# Mutating a minibinder against a Tamlana esterase

The target is an esterase from Tamlana: MNLLFKMSSLLLFVFCCTPNWSQGQTSESTYNIIDIYKATKQNYDSAKMITPLITEDIKYDENIVYKKTRQKKLELDVYSPSKKSKKLMPAVILVHGGGWLTGQKENQRVMAQHLALKGFVGISIAYSLSLEARYPASVFDVKDAIKWVRKNAKKYKINPNQIAVLGADSGGLLATLAGTTSHLKVFSTDDDISEKVQAVINIDGIVSLVHRNAPTENSMASIWLNGSRDKNEKSWMEASPLQYVGEQTPPVLFINGPNPEIHAGKSDMTTLLKIFQTYTETRTIPNAPPAFWLMDPWFDMTLDYSVNFLNKVFGRS

The starting minibinder, the first template, is: SEEEKIVKKLVKSFKKEYKEYKEKNPDADKAKLNYSIVMLLSILKGVVDEKTYEEYKKELEKL

Co-folded model of the target and the binder:
């Protein structure tokens, strides 16, 4: 499906020529759980909408400001087990999809809440979208969220050495980039709070925008990276997690849907991880619809794979 | 305005390509087609006012 790819030049013109025109008119986009379910259900009879949990077993700390930008206050939601425990818990930072152009932290709310039922602290974050600020703003936003979690670990009973980043679609690239660059200067700021993470979960996220098997045209990436691949190749390379894989890259889980175009470079990445003796898994969900992690039964599969992987990484059962 | 003209061209071009794709691919996965509409609507919501958005939403949902 490439209808929006053919329109990339016109999309770029709209955003470049009207930078201050109607910078988001509501707090919630139409790229949400309900509208994605409606778009899918007619052709996928097994699709079931996921819904937020309302339970005494979860402590809800929503709409916490973690960063102020020129355009808005970036917020996150924290979901933790309500039962008191003396043990510190691992944390999972969830980074939503939407092509860097749309989406909101509420898209990952249900997964964060289910993770809380499994003994994690689930943290769903907002980040700068392309219309608000282009690359590299969202890359720094994710790193700032990681630092916020580490800074507040005592308050939420988080083990600061057991922080994972889980991302879907555009958030999958952002999560993987955070994991592969946490010890490098390429996206570093001038603070002394570690941005290191101990696990990455990539759900249908691109790892290389420049791989030989990657599409040469990607309108979402062109808008985010402020130029087409041939005109701005340096930024496309810099934003590609694959080039940073090394000995310090944490364990990675890949959860892949059926679209082969977005998986370019993942076999190279898993080969490198295995050479470094770094734990990695790849799970494929065949015949899944677009944005499959936002609805059952694929949501439940994605959650199960994620929990099993994190339990192995953090030595839990 | 010039912005309104650009957005109108974008929606018109999308509708044309959408209809041509459906004609050439009668067995196309409708979920992928509907997803492309959801993505276009999400982009429009960030660019146009609510009245204009609702007009385009009605127009695109008829596809």
């Amino acid at each position: 499906m490439n209808l929006l790819f053919k329109m990339s030049s016109l999309l770029l013109f709209v955003f470049c020529c009207t930078p201050n025109w109607s910078q988001g008119q509501t707090s919630e986009s139409t790229y949400n759980i309900i509208d994605i379910y409606k778009a899918t259900k007619q052709n996928y009879d097994s699709a079931k909408m996921i819904t937020p949990l309302i339970t005494e077993d979860i402590k809800y700390d929503e709409n916490i400001v973690y960063k102020k930008t020129r355009q808005k206050k970036l917020e996150l939601d924290v979901y933790s087990p309500s039962k008191k425990s003396k043990k510190l818990m691992p944390a999972v930072i969830l980074v939503h999809g939407g092509g860097w152009l749309t989406g909101q932290k509420e898209n990952q709310r249900v997964m964060a809440q289910h993770l809380a039922l499994k003994g994690f602290v689930g943290i769903s974050i907002a980040y700068s979208l392309s219309l608000e600020a282009r690359y590299p703003a969202s890359v720094f936003d994710v790193k700032d969220a990681i630092k916020w979690v580490r800074k507040n670990a005592k308050k939420y009973k988080i083990n600061p050495n057991q922080i994972a980043v889980l991302g879907a679609d555009s958030g999958g690239l952002l999560a993987t980039l955070a994991g592969t660059t946490s010890h490098l200067k390429v996206f570093s700021t001038d603070d002394d709070i570690s941005e290191k993470v101990q696990a990455v979960i990539n759900i249908d996220g691109i790892v290389s925008l420049v791989h030989r098997n990657a599409p040469t045209e990607n309108s979402m990436a062109s808008i985010w990276l402020n130029g087409s691949r041939d005109k701005n190749e340096k930024s496309w390379m810099e934003a590609s997690p694959l080039q940073y894989v090394g000995e310090q890259t944490p364990p990675v889980l890949f959860i892949n849907g059926p679209n082969p175009e977005i998986h370019a470079g993942k076999s190279d990445m898993t080969t490198l991880l295995k050479i470094f003796q770094t734990y990695t898994e790849t799970r494929t969900i065949p015949n899944a619809p677009p944005a499959f992690w936002l609805m059952d039964p694929w949501f439940d599969m994605t959650l199960d794979y994620s929990v099993n992987f994190l339990n192995k990484v953090f030595g839990r059962s | 305005s010039e912005e309104e003209k650009i957005v109108k061209k974008l929606v018109k071009s999308f509708k044309k390509e959408y209809k041509e794709y459906k004609e050439k691919n009668p067995d196309a996965d409708k979920a992928k087609l509907n997803y492309s509409i959801v993505m276009l609507l999400s982009i429009l919501k960030g660019v146009v006012d609510e009245k204009t958005y609702e007009e385009y939403k009605k127009e695109l949902e008829k596809l």

Every structure and binding outcome here comes from prediction, and none has been measured.

1. The first trial combines Leu10Phe, Val48Gln and Tyr53Lys. Binder Leu10 rests on target Met7 and Leu11, Val48 contacts target Trp21 and Gln25, and Tyr53 grazes target Thr30. The variant ranks worse, so the template stays. It cannot be placed reliably on the target, and no single mutation can be blamed.

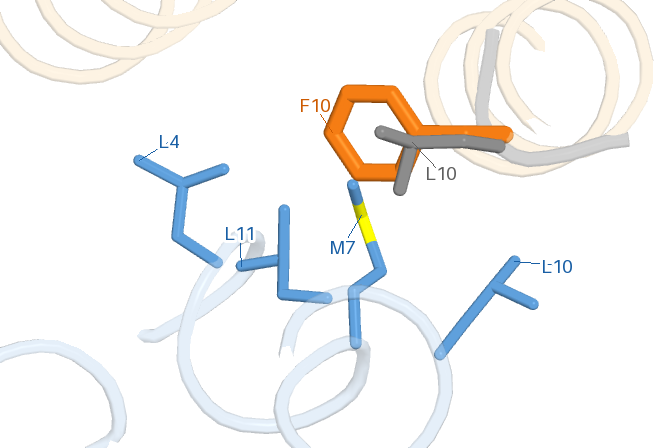
Leu10Phe is overlaid on the template's pose, with the old side chain gray, the new one orange, and target Leu4, Met7, Leu10 and Leu11 blue. Here and below, any dashes link polar atoms that lie close in one sampled model; a bond that most other predictions lack is treated as absent in the text.

2. Next come Glu17Asn in helix 1 and Lys32Arg in helix 2. Glu17 brushes target Leu3 and Lys6, while Lys32 lies against target Pro290. The pair is predicted to strengthen binding greatly and is carried into the template. Asn17 makes no lasting contact, whereas Arg32 keeps Pro290 and forms a salt bridge with target Glu261. The binder shifts, bringing its Ile6 onto target Leu131 and Ile223. Arginine's long reach plausibly helps, although this trial cannot separate the mutations.

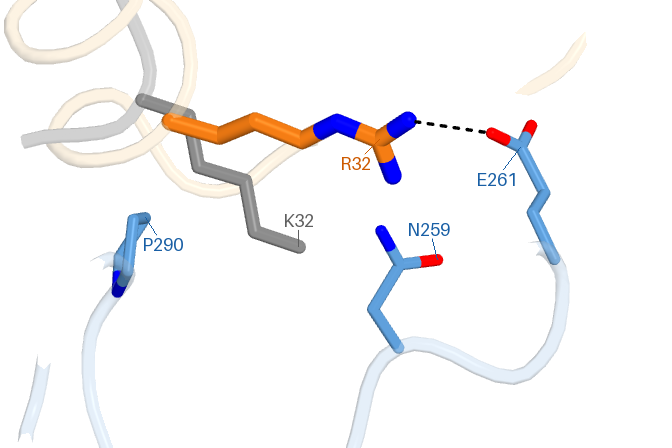
Lys32Arg is shown with target Asn259, Glu261 and Pro290.

3. Ser13Ala, Arg32Thr and Ser42Gln are tried together. Ser13 hydrogen-bonds to target Ser219, Arg32 pairs with target Glu261, and Ser42 hydrogen-bonds to target Ser29, Thr102 and the Tyr31 backbone. The result ranks far worse and is dropped. No dependable pose emerges. Alanine lacks the hydroxyl, threonine lacks the charge, and glutamine may crowd a serine-sized site, so any could contribute.

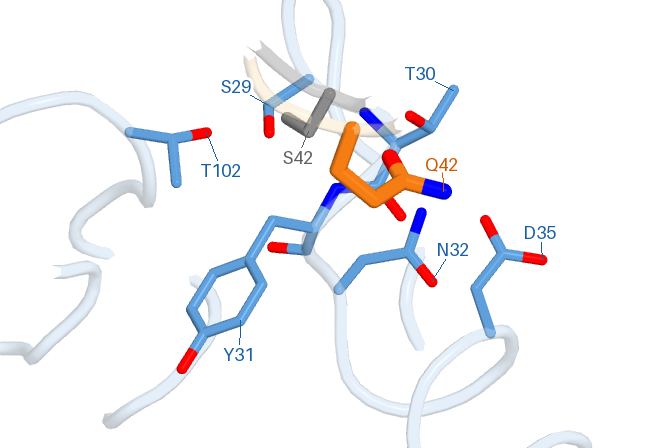
Ser42Gln is overlaid on the template's pose near target Ser29, Thr30, Tyr31 and Thr102.

4. Ser13Thr adds a methyl group to the helix 1 residue that hydrogen-bonds to target Ser219. Predicted binding is essentially unchanged, and the template keeps serine. In a shifted pose, Thr13 only skims Ser219, suggesting that this hydrogen bond matters little.

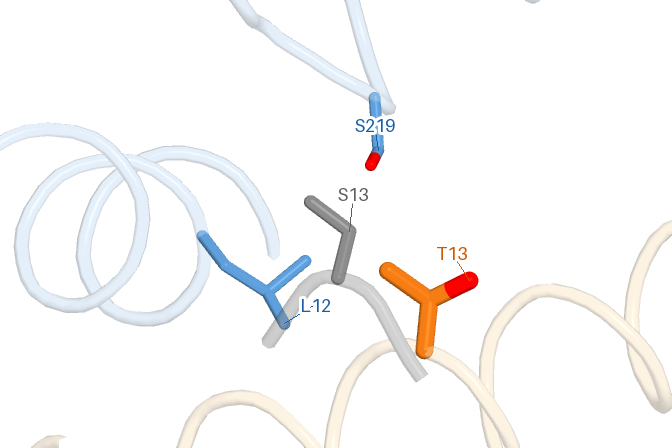
Ser13Thr appears beside target Leu12 and Ser219.

5. Asp29Glu lengthens a binder loop residue that leans on target Tyr44 and hydrogen-bonds to it. This is predicted to impair binding severely, so aspartate stays. Glu29 retains both interactions, but the binder moves and its Ile6 leaves target Leu131. Accommodating the extra methylene may displace contacts far from the mutation.

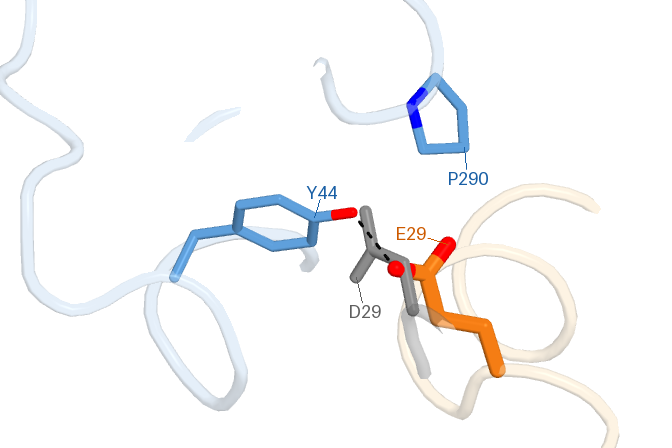
Asp29Glu is drawn with target Tyr44 and Pro290.

6. This trial pairs Ile6Val with Lys45Arg. Ile6 sits against target Leu131 and Ile223, and Lys45 against target Thr30. The variant ranks far worse, and neither mutation is kept. Val6 lies on target Phe13 and Val14 instead, while Arg45 merely grazes target Gly24, Gln25 and Glu28. Valine may be too short for the former hydrophobic patch, though its effect is not isolated.

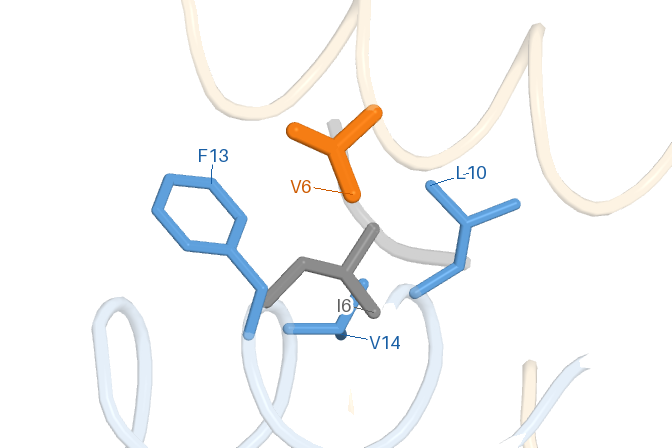
Ile6Val is shown near target Leu10, Phe13 and Val14, with the template overlaid on the new pose.

7. Asn34Arg changes a helix 2 residue that touches target Ala39 and hydrogen-bonds to its backbone. The mutation is predicted to weaken binding sharply and is set aside. Arg34 keeps those contacts, reaches target Gln42 and hydrogen-bonds to target Asn43. Meanwhile the pose shifts, and binder Ser42 loses its bond to target Ser29. These changes do not clearly explain so large a drop.

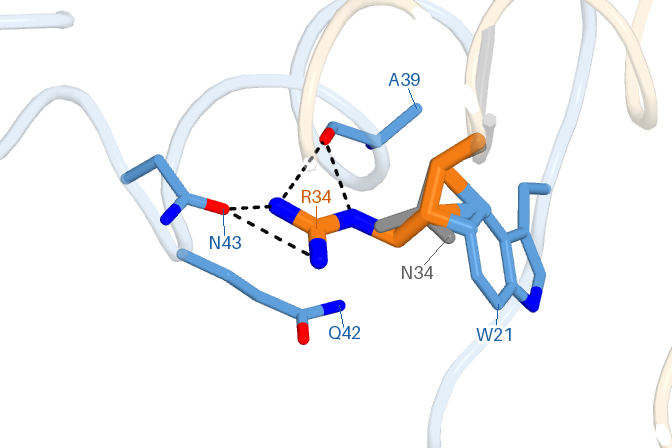
Asn34Arg is shown near target Ala39, Gln42 and Asn43, with the template overlaid on the new pose.

8. Arg32Lys restores lysine where arginine contacts target Glu261 and Pro290. The reversal ranks far worse, so arginine remains. Lys32 still touches Pro290 but forms no salt bridge, and helix 1 slips from target Leu131 and Ile223 toward target Met7, Leu11 and Val14. This isolates the value of Arg32: positive charge alone seems insufficient, and the reach and shape of the guanidinium group probably matter.

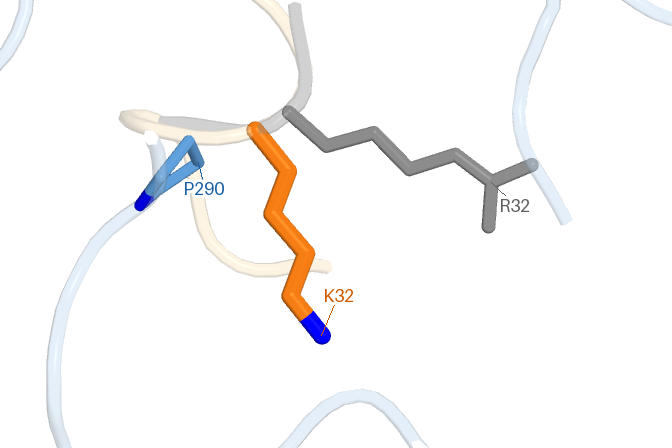
Arg32Lys appears beside target Pro290, with the template overlaid on the new pose.

9. Ile43Phe puts an aromatic ring in helix 2, where isoleucine nestles against target Leu101 and Thr102. It is predicted to impair binding greatly, and the template stands. Phe43 keeps Leu101 but trades Thr102 for target Leu11, Phe15 and Trp21, and helix 1 again leaves target Leu131 and Ile223. The ring may be too bulky for the template's pose.

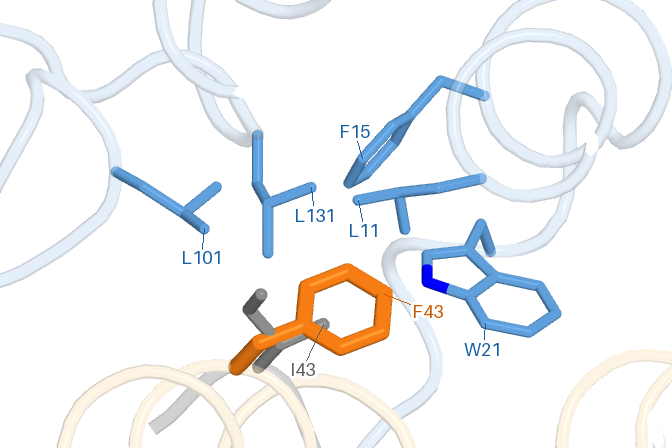
Ile43Phe is shown among target Leu11, Phe15, Trp21 and Leu101, with the template overlaid on the new pose.

10. Leu40Ile alters a helix 2 residue with no persistent target contact. The variant ranks better and becomes the template. Ile40 has no stable partner on the target either, although the pose shifts. Contacts do not explain the gain, which might reflect altered packing within the binder.

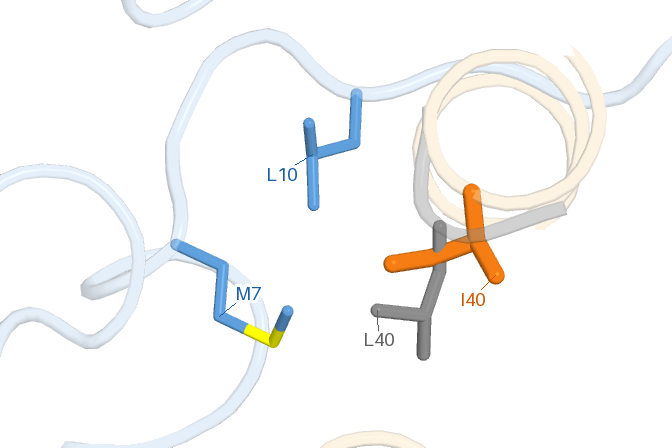
Leu40Ile is drawn with target Met7 and Leu10.

11. Glu3Val and Ile40Val follow. Glu3 rests on target Leu131, while Ile40 has no regular target partner. Together they are predicted to weaken binding greatly, and both are discarded. Val3 only brushes target Cys17, Val40 meets target Met7, and helix 1 gives up target Leu131 and Ile223. Losing that patch is a likely cause, but either mutation could be responsible.

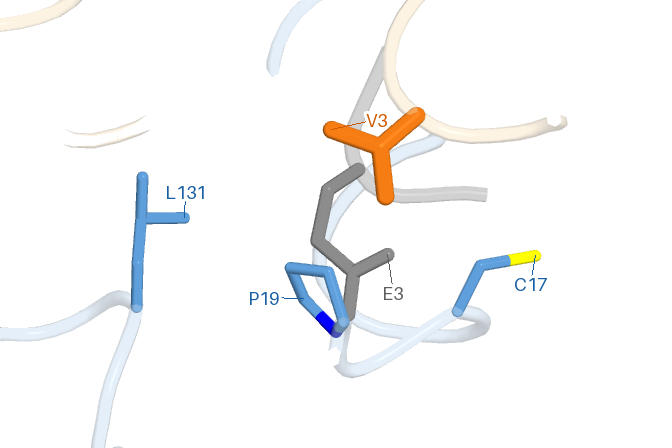
Glu3Val appears with target Cys17, Pro19 and Leu131.

12. Tyr35Arg is combined with Lys57Glu. Tyr35 hydrogen-bonds to target Tyr31 and fits among that residue and target Ile36, Pro290 and Ala291. Lys57, in helix 3, makes no sustained contact. This variant ranks far worse and is rejected. Its placement is uncertain, but a charge probably suits this largely nonpolar site less than a ring does. An effect of Lys57Glu cannot be excluded.

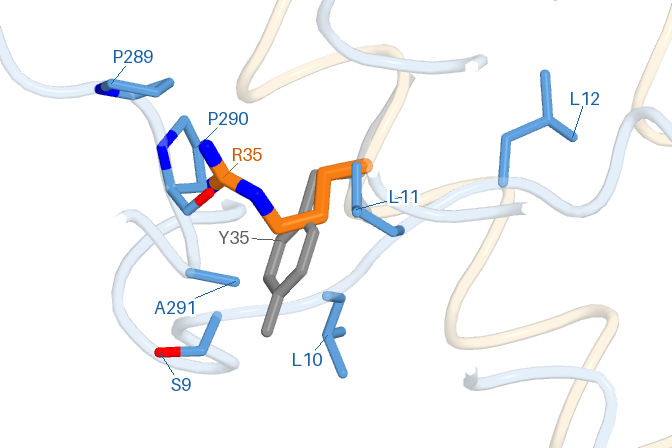
Tyr35Arg is overlaid on the template's pose near target Leu12, Pro289, Pro290 and Ala291.

13. This trial groups Glu23Lys, Asn34Arg and Val48Leu. Of the old residues, only Asn34 consistently touches the target, at Ala39. The combination ranks worse, leaving the template as it is. Arg34 again adds target Gln42 and Asn43, while Lys23 and Leu48 find no lasting partners. Binder Glu3 loses target Leu131, and binder Ser42 swaps hydrogen bonds with target Ser29 and Tyr31 for a bond to target Thr30. These rearrangements may outweigh the local gains.

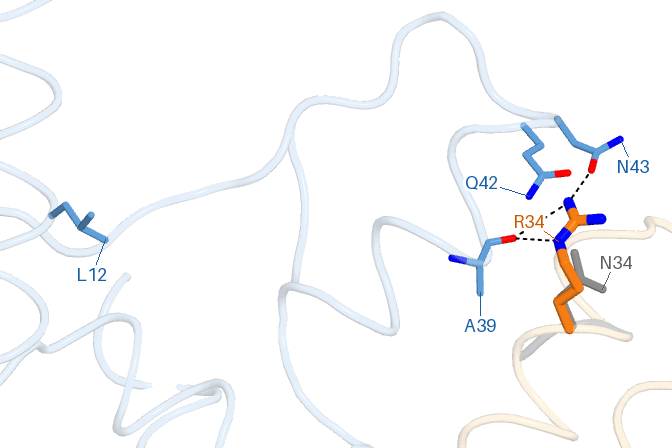
Asn34Arg is shown with target Leu12, Ala39, Gln42 and Asn43.

14. Tyr21Ile, Ser36Tyr and Met39Ser come together. Met39 lies against target Tyr31, Gly98 and Met220, while the other two lack steady contacts. The set is predicted to impair binding and is not adopted. Ser39 keeps only Tyr31, Tyr36 skims target Asn259, and the shifted binder loses its Ile6 contact with target Leu131 and its Asp29 contact with target Tyr44. Removing methionine's nonpolar bulk is a plausible but unisolated cause.

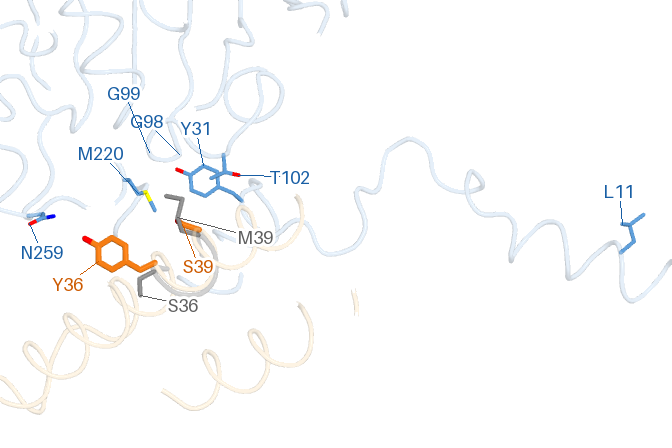
Met39Ser and Ser36Tyr are drawn with target Tyr31, Gly98, Met220 and Asn259.

15. Glu3Lys is tried with Asn34Arg and Val48Leu. Glu3 touches target Leu131, Asn34 contacts target Ala39, and Val48 has no consistent partner. This combination is predicted to improve binding and becomes the template. Lys3 stays against Leu131 and hydrogen-bonds to its backbone, Arg34 adds target Gln42 and Asn43, and Leu48 gains no stable contact. The contrast with trial 13 points toward Lys3, whose amine can donate a bond to a backbone carbonyl, although omitting Glu23Lys may also matter.

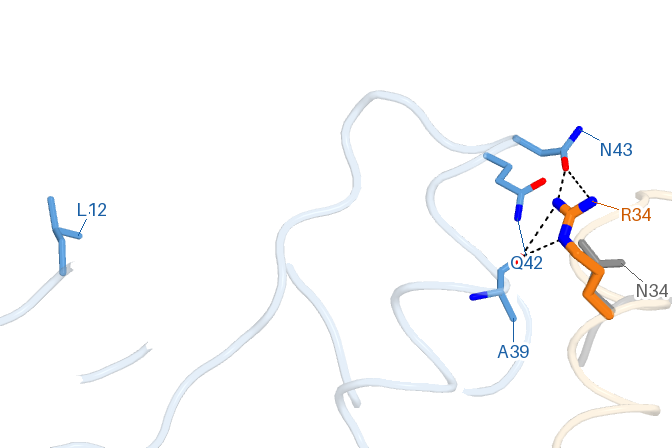
Asn34Arg appears beside target Leu12, Ala39, Gln42 and Asn43.

The best design carries Glu3Lys, Glu17Asn, Lys32Arg, Asn34Arg, Leu40Ile and Val48Leu, and ranks far better than the start: SEKEKIVKKLVKSFKKNYKEYKEKNPDADKARLRYSIVMILSILKGVLDEKTYEEYKKELEKL

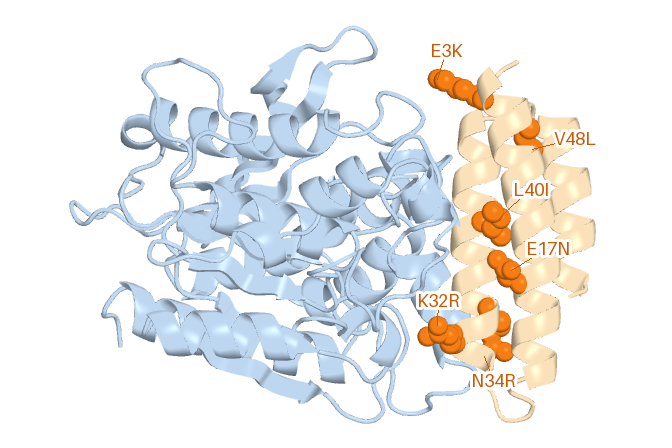
The whole final complex has the target in pale blue, the binder in pale orange, and side chains that differ from the start as orange spheres.

The predictions favor a binder whose helix 1 rests on target Leu131 and Ile223, using aliphatic Ile6 and Leu10 and probably helped by Lys3. Variants that slide this helix toward the target's N-terminal residues rank far worse. Binder position 13 accepts serine or threonine, while loop position 29 prefers aspartate to glutamate against target Tyr44.

On helix 2, the predictions favor arginine at 32 beside target Pro290, although its salt bridge to target Glu261 is not evident in the final model. They also favor isoleucine at 40, and at 43 against target Leu101 and Thr102. Combined mutations suggest keeping aromatic Tyr35, long nonpolar Met39 and small polar Ser42 around target Tyr31. Binder Arg34 is favored only in the final combination. The clearest choices to avoid are lysine at 32, glutamate at 29 and phenylalanine at 43, each of which preserves some local contact but moves the modelled binder.